# Tuning a minibinder against a Haloarcula decarboxylase

The target was an S-adenosylmethionine decarboxylase family protein from Haloarcula, possibly just one domain of it. The structures and outcomes here are all predictions, with no experimental affinity data behind them.

Target sequence: MRESEVRVCDVFGVPPAVLRERDGLMSRLTDACEDAGLTILDEVHHDFESGGEGFTSVLLLVESHLAVHTWPEEEYVALTLDTSWQRDLTAELVDEMLAEIPHDSVTVETVTRQPKR

Starting design: GEPPSSAIIEEAESLLEFAAELEERIEERLAEEGEEEGEEFVEEVAEEIEELLEQVEEAETEREQIRLFIRMRLLVALLLEFLKRLELRRRRQ

Structure prediction before any mutation:
Amino acid sequence: MRESEVRVCDVFGVPPAVLRERDGLMSRLTDACEDAGLTILDEVHHDFESGGEGFTSVLLLVESHLAVHTWPEEEYVALTLDTSWQRDLTAELVDEMLAEIPHDSVTVETVTRQPKR
Amino acid sequence: GEPPSSAIIEEAESLLEFAAELEERIEERLAEEGEEEGEEFVEEVAEEIEELLEQVEEAETEREQIRLFIRMRLLVALLLEFLKRLELRRRRQ
């Protein structure tokens, strides 16, 4: 039976400077992934000029990806980790990544992807 | 190295087809919001995906095909995440 879980993290109250410094933030999150034993196959980043100059980054993992979206003008990060083969490691990794992001509050939701209805 | 694989080409063609679907959905969302910034971004990513397919078709080894295919997967994921970013921005507006 196939199961697929995604951790959706909404992170609030993050200093705007942290959210504009893509290399700094993503280096720390990349390190957390590698320390957890994940292999990063490739990565891509896009910086937006509009709004508060946030960014979107995607790390491609062996069978999943990590997505990070920042909105400095809203002090907000949306972080999504899809690691359907590594459910137990997913929760621990999320905790480690959130420790790298100064924040006031966070909500973490587990979303189960349904292969078909 | 191993010779090039037609199976990898077929998978890359399927990725391009999915990327085209994502591009269409992104364009619909951008039109709804009157956004122009994302249009150039999406066009550039879609063009790179098309160029990667051509390189997969021309690759002389399976290892080169796999490297190019991995990059294609990443760019398709980027399109998917951009669509999600647009939906998240709309939810907060």
């Amino acid at each position: 039976m196939r199961e697929s879980e995604v951790r959706v993290c909404d992170v609030f109250g993050v200093p705007p400077a942290v959210l504009r410094e893509r290399d700094g933030l993503m280096s720390r999150l990349t390190d957390a992934c590698e320390d957890a034993g994940l292999t990063i196959l490739d990565e891509v980043h896009h910086d937006f000029e509009s709004g508060g100059e946030g960014f979107t980054s995607v790390l491609l993992l062996v069978e999943s990806h990590l997505a990070v979206h920042t909105w400095p003008e809203e002090e907000y990060v949306a972080l999504t980790l899809d690691t359907s083969w590594q459910r137990d490691l997913t929760a621990e990794l999320v905790d480690e990544m959130l420790a790298e992001i100064p924040h006031d509050s966070v909500t973490v939701e587990t979303v189960t992807r349904q292969p078909k209805r | 190295g191993e010779p090039p694989s037609s199976a990898i080409i077929e998978e890359a063609e399927s990725l391009l087809e999915f990327a085209a679907e994502l591009e269409e959905r992104i364009e619909e969302r951008l039109a709804e919001e009157g956004e122009e910034e994302g249009e150039e971004f999406v066009e550039e990513v879609a063009e790179e995906i098309e160029e990667l397919l051509e390189q997969v078709e021309e690759a002389e080894t399976e290892r080169e095909q796999i490297r190019l295919f991995i990059r294609m997967r990443l760019l398709v994921a980027l399109l998917l995440e951009f669509l999600k970013r647009l939906e998240l921005r709309r939810r907060r507006q």

The 93-residue binder laid its third helix across the target's β-strands. Binder Leu74 and Leu78 covered a greasy patch around target Val44, Val58 and Leu60, while binder Arg85 reached toward target Phe48 and Trp71. Salt bridges to target Asp42 and Glu74 flanked these contacts, and the binder's second helix met target His46 and the loop carrying Glu49 and Ser50.

## Variant 1: F41T, R85H, R92H

Binder Phe41 rested on target His46, and Arg92 paired with target Glu74. Arg85 lay against target Phe48, His69 and Trp71, hydrogen bonding to Thr56 and the backbone of Phe55 and Thr70.

As a result of these swaps, predicted affinity fell sharply. The variant had no reliable placement on the target. Histidine probably lacked arginine's reach, though no single swap could be blamed.

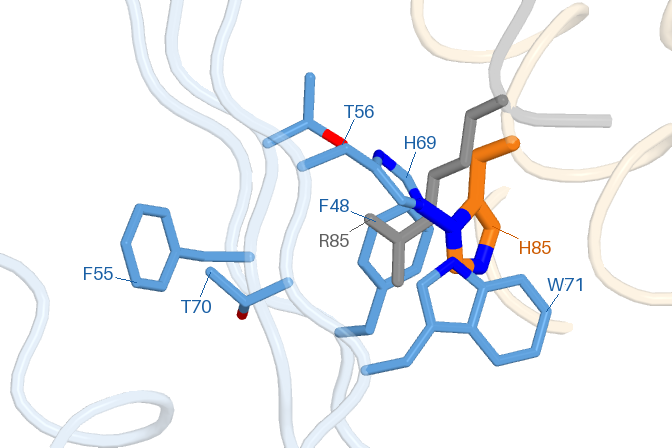
R85H near target Phe48, Thr56 and Trp71, with the old side chain gray, the new one orange and target residues blue. Dashes in these pictures mark polar contacts in a single prediction; some don't hold up in repeat predictions, and the text doesn't count them.

## Variant 2: E37D, L68H

Binder Glu37 hydrogen bonded to target Ser50 and the backbone of Glu49 and Ser50. Leu68 had no lasting target contact.

The computed outcome for target engagement was an improvement, and both swaps were kept. The contacts hardly explained it: Asp37 gave up those bonds and sat near the like charge of target Glu49, His68 stayed out of contact, and binder Ala77 newly touched target His65.

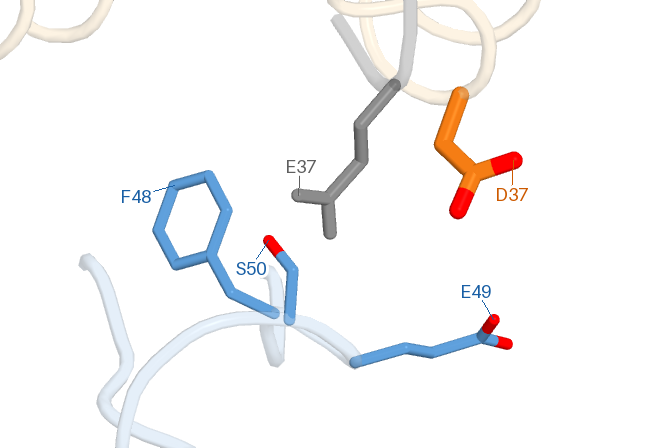
E37D beside target Phe48, Glu49 and Ser50.

## Variant 3: R73K, F82I

In the best design so far, binder Arg73 touched target Leu60 and hydrogen bonded to the backbone of Leu61 and Val62. Phe82 leaned on target Phe48.

The pair was likely a major setback and was dropped. Neither new residue held a contact, the binder shifted, and its Glu81 let go of target His65. Losing both footholds together may have unseated the helix.

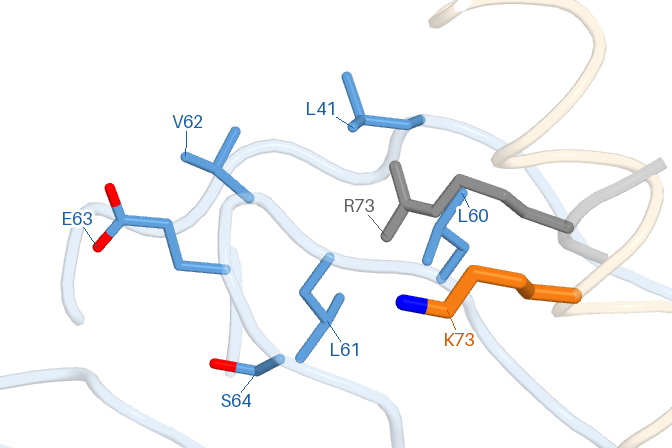
R73K near target Leu60, Leu61 and Val62.

## Variant 4: G38V, L88R

Binder Gly38 made no steady contact, while Leu88 lay against target Trp71.

Computationally, the binder carrying these swaps bound more favorably than the best design so far, and replaced it. Val38 reached target Phe48. Arg88 still touched target Trp71, adding a salt bridge to Asp10 and a hydrogen bond to Tyr76. Arginine plausibly suited this aromatic, acidic edge, offering both a greasy stem and a charged tip.

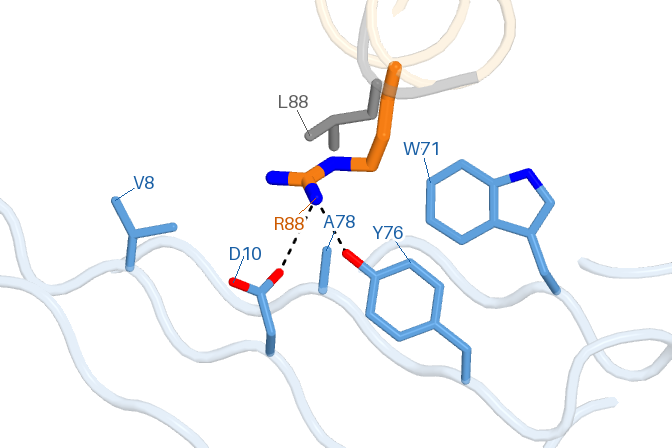
L88R among target Asp10, Trp71 and Tyr76.

## Variant 5: L78F, F82I, R89D

Binder Leu78 touched target Val44, Phe82 now lay on target His46 and Thr56, and Arg89 only grazed target Trp71.

This variant's predicted affinity increased, and all three swaps were carried forward. Phe78 spread over target Val44, His45, His46, Thr56 and Val58, while Ile82 retained Thr56. Binder Asp89 hydrogen bonded to target Trp71, and Arg88 paired with target Glu74.

The smaller residue at 82 may have made room for the ring at 78. Binder Arg73 lost its contacts, so these were apparently dispensable here.

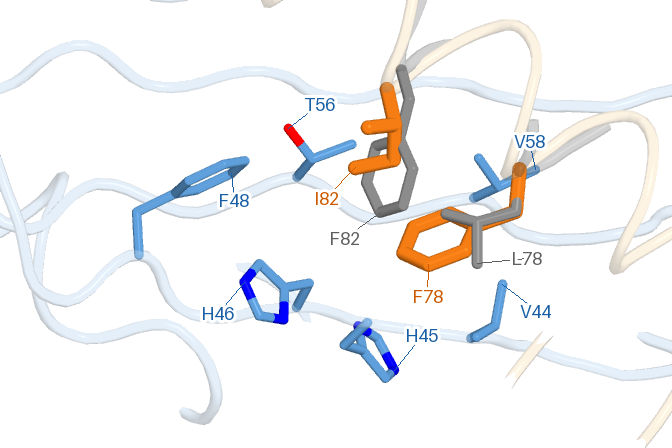
L78F and F82I over target Val44, His46, Thr56 and Val58.

## Variant 6: R88P

Binder Arg88 lay against target Trp71 and Tyr76 and formed a salt bridge with Glu74.

With this swap, modelled affinity decreased, so arginine stayed. Pro88 made no stable contact, and binder Asp89 and Arg92 lost their bonds to the target. Binder Arg90 took up target Trp71 and Glu74 instead. Proline, lacking a backbone NH, probably distorted the end of the helix.

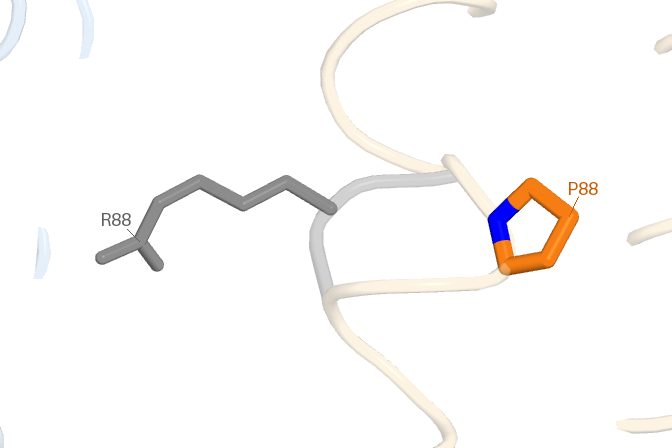
R88P, with the old binder laid onto the new pose and no target residue close enough to draw.

## Variant 7: F78H, R85L

Binder Phe78 covered the patch around target Val44 and Val58. Arg85 held its hydrogen bonds beside target Phe48 and Trp71.

The predicted outcome for engagement was a heavy loss, and no dependable pose emerged. Either swap could have contributed: histidine is more polar than phenylalanine, and leucine's side chain cannot hydrogen bond.

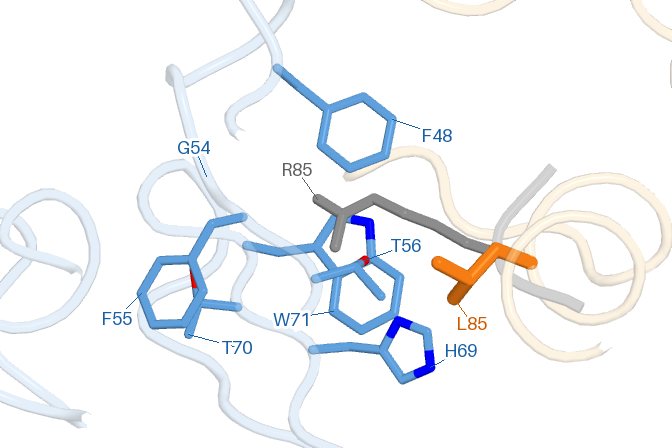
R85L, with the variant laid onto the earlier design's pose, near target Phe48, Thr56 and Trp71.

## Variant 8: V38A, L74F, R92Y

Binder Val38 touched target Phe48, and Arg92 paired with target Glu74. Leu74 nestled among target Asp42, Glu43, Val44, Val58 and Leu60.

This combination was likely a severe setback. Ala38 touched target His46 instead, and Tyr92 lost the salt bridge. Phe74 kept leucine's neighbors and added target Leu59, but binder Phe78 came off target His45 and His46. The larger ring may have disturbed nearby packing, though its effect was not isolated.

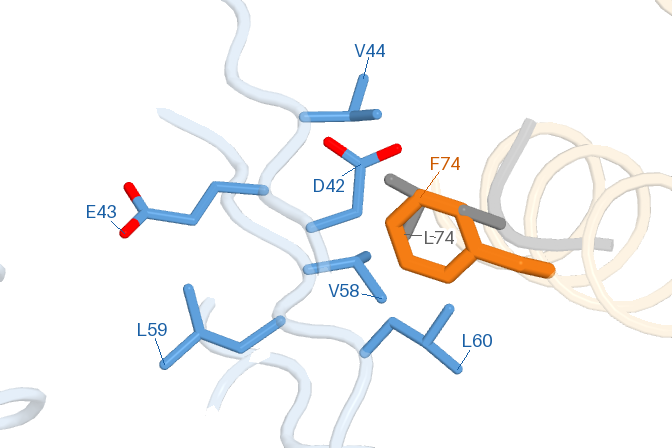
L74F against target Val44, Val58, Leu59 and Leu60.

## Variant 9: E35L, F41L, R71F, R85M

Binder Glu35 brushed target Ser50, and Phe41 touched target His46. Arg71 bonded to target Asp42 and the Glu43 backbone, while Arg85 sat in its usual site by target Thr56.

Computationally, this binder bound far less favorably than the best design so far and could not be placed with confidence. The new side chains were all nonpolar, so the loss of both arginines' bonds was a plausible cause.

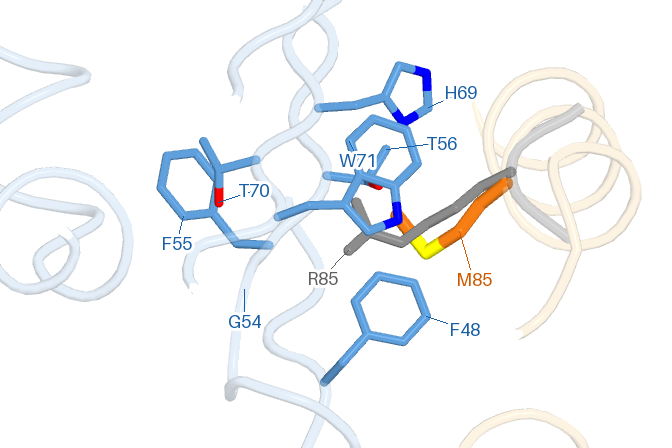
R85M, with the variant laid onto the earlier design's pose, near target Phe55, Thr56 and Thr70.

## Variant 10: F41H, L74V, R85T

Binder Phe41 rested on target His46, Leu74 filled the patch between target Val44 and Leu60, and Arg85 bonded to target Phe55, Thr56 and Thr70.

The variant's predicted affinity dropped steeply. His41 gained a hydrogen bond to target His46, but Val74 no longer reached target Val44 or Val58. Thr85 traded arginine's network for a bond to target His69. Both shortened side chains probably left gaps.

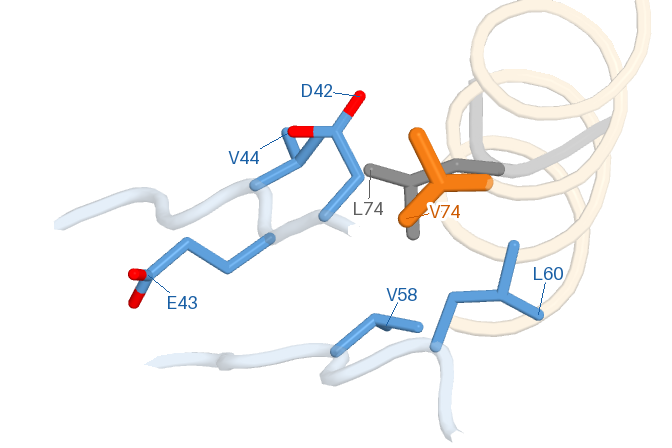
L74V near target Asp42, Val44, Val58 and Leu60.

## Variant 11: R85S

This swap changed only binder Arg85, which lay against target Phe48 and Trp71 while bonding to Thr56 and the nearby backbone.

As a result of R85S, computed affinity plunged, and the pose became uncertain. Changing this position alone was enough, which suggested a common cause for the earlier losses with histidine, leucine, methionine and threonine. Arginine apparently supplied a needed combination of length and hydrogen-bond donors.

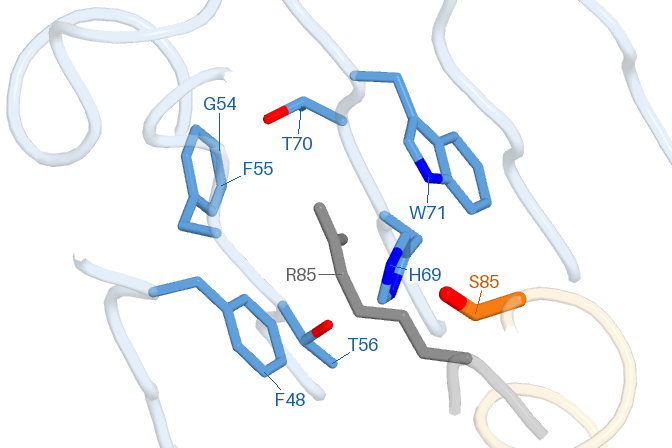
R85S near target Phe48, Phe55, Thr56 and Trp71.

## Variant 12: A77I

Binder Ala77 had no persistent target contact at this stage.

The modelled outcome of A77I was improved engagement, making this the best design so far. Ile77 settled against target Val58 and His65, although binder Ile70 slipped off target Leu60. The larger side chain likely filled space that alanine had left empty.

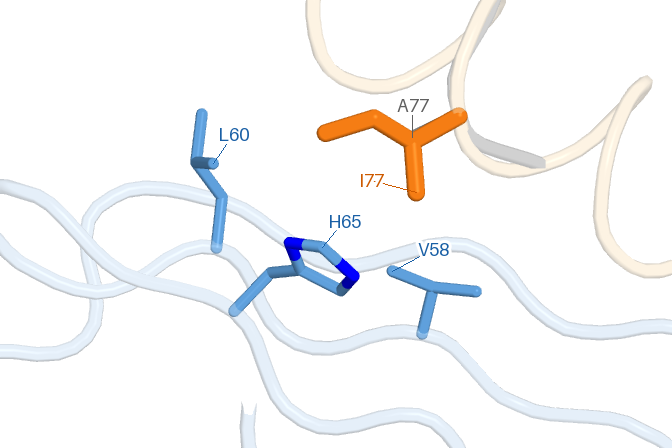
A77I beside target Val58, Leu60 and His65.

## Variant 13: S6P

Binder Ser6, early in the first helix, did not engage the target.

S6P was likely a wash and was not kept. Pro6 also stayed clear, while binder Arg92 packed a little more against target Glu74. Helices often tolerate proline near their start.

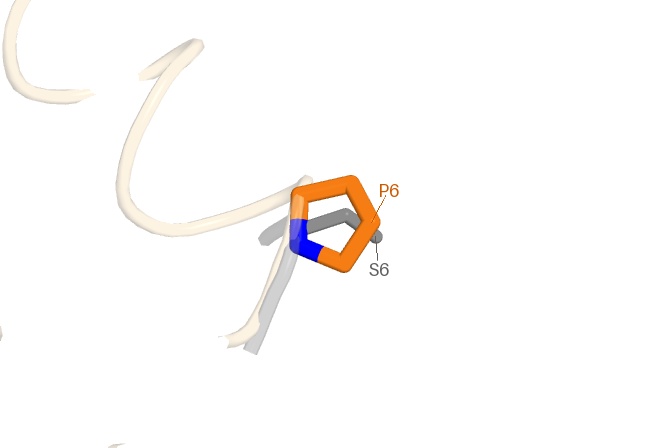
S6P, with no target residue close enough to draw.

## Variant 14: E17A

Binder Glu17, also in the first helix, had no regular target partner.

Computationally, the binder carrying E17A bound comparably to the best design so far, which stayed in place. Ala17 made no contact either, and presumably suited the helix just as well.

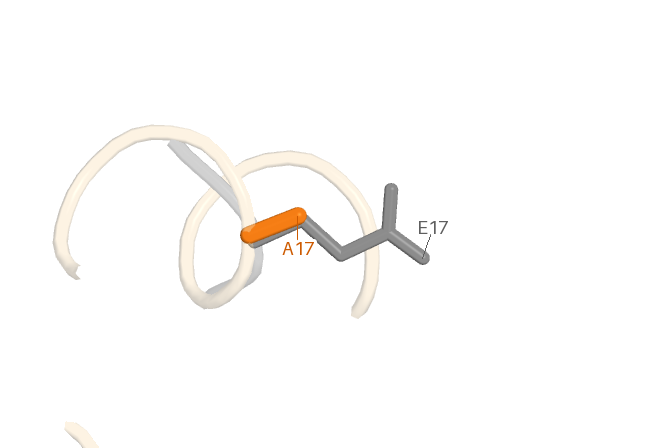
E17A, with no target residue near enough to show.

## Variant 15: E23F, E35A

Binder Glu23 was out of contact, while the loop residue Glu35 now hydrogen bonded to target Ser50.

The variant's predicted affinity was maintained, and neither swap was adopted. Neither new residue engaged the target, but binder Asp37 gained a bond to the target's Glu49 backbone. The Ser50 bond seemed minor or replaceable.

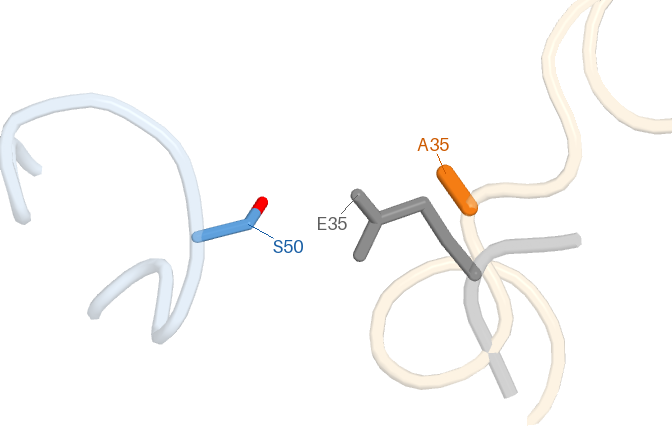
E35A beside target Ser50.

## Variant 16: I8T, F41T, I70N, M72L

Binder Phe41 rested on target His46, and Ile70 skimmed target Leu41 and Leu60. Ile8 and Met72 had no steady contacts.

As a result of these swaps, predicted affinity increased, and all were kept. Binder Thr41 and Asp37 both touched and hydrogen bonded to target His46, and Asn70 lay on target Leu60. Thr8 and Leu72 stayed out of contact.

Polar partners for His46 may have helped, though no swap was tested alone. F41T had also appeared in variant 1, where the loss of Arg85 probably dominated.

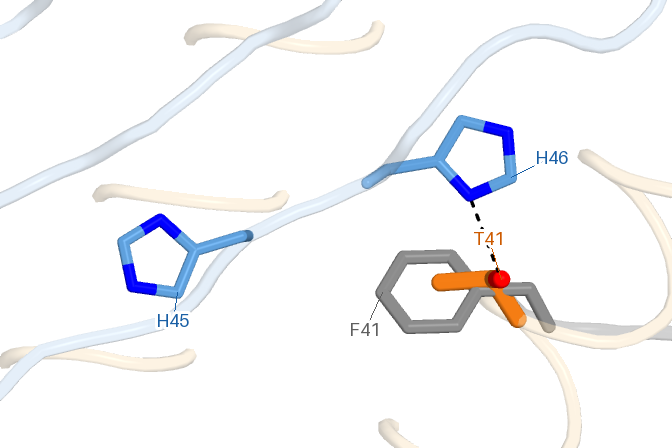
F41T beside target His45 and His46.

## The final design

Variant 16 was the best overall, with a confidently modelled interface and far better predicted binding than the start. It carried I8T, E37D, G38V, F41T, L68H, I70N, M72L, A77I, L78F, F82I, L88R and R89D.

Final sequence: GEPPSSATIEEAESLLEFAAELEERIEERLAEEGEEDVEETVEEVAEEIEELLEQVEEAETEREQIRHFNRLRLLVIFLLEILKRLERDRRRQ

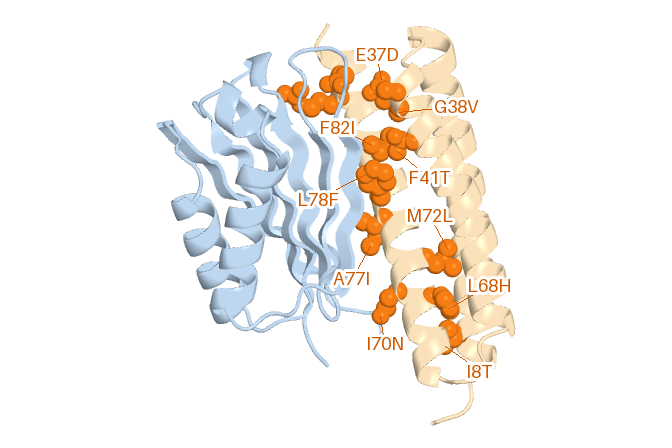
The final complex, with the target pale blue, the binder pale orange and side chains that differ from the start as orange spheres.

## What this target wants

Above all, the predictions favored arginine at binder position 85, lying against target Phe48 and Trp71 and bonding to Thr56 and the backbone.

They also favored well-fitted hydrophobic residues over target Val44, Val58 and Leu60: binder Leu74, Ile77 and Phe78, with Ile82 alongside. Of these, only Ile77 was tested alone.

Around that core, the favored design matched polar groups. Binder Arg71 met target Asp42, Arg88 and Arg92 met target Glu74, Asp89 met target Trp71, and Glu81 met target His69. Binder Asp37 and Thr41 bonded to target His46, with Val38 covering target Phe48.

The predictions argued against replacing binder Arg85 or putting proline at 88 and, less directly, against resizing Leu74. Swaps in the first helix showed no clear benefit of their own.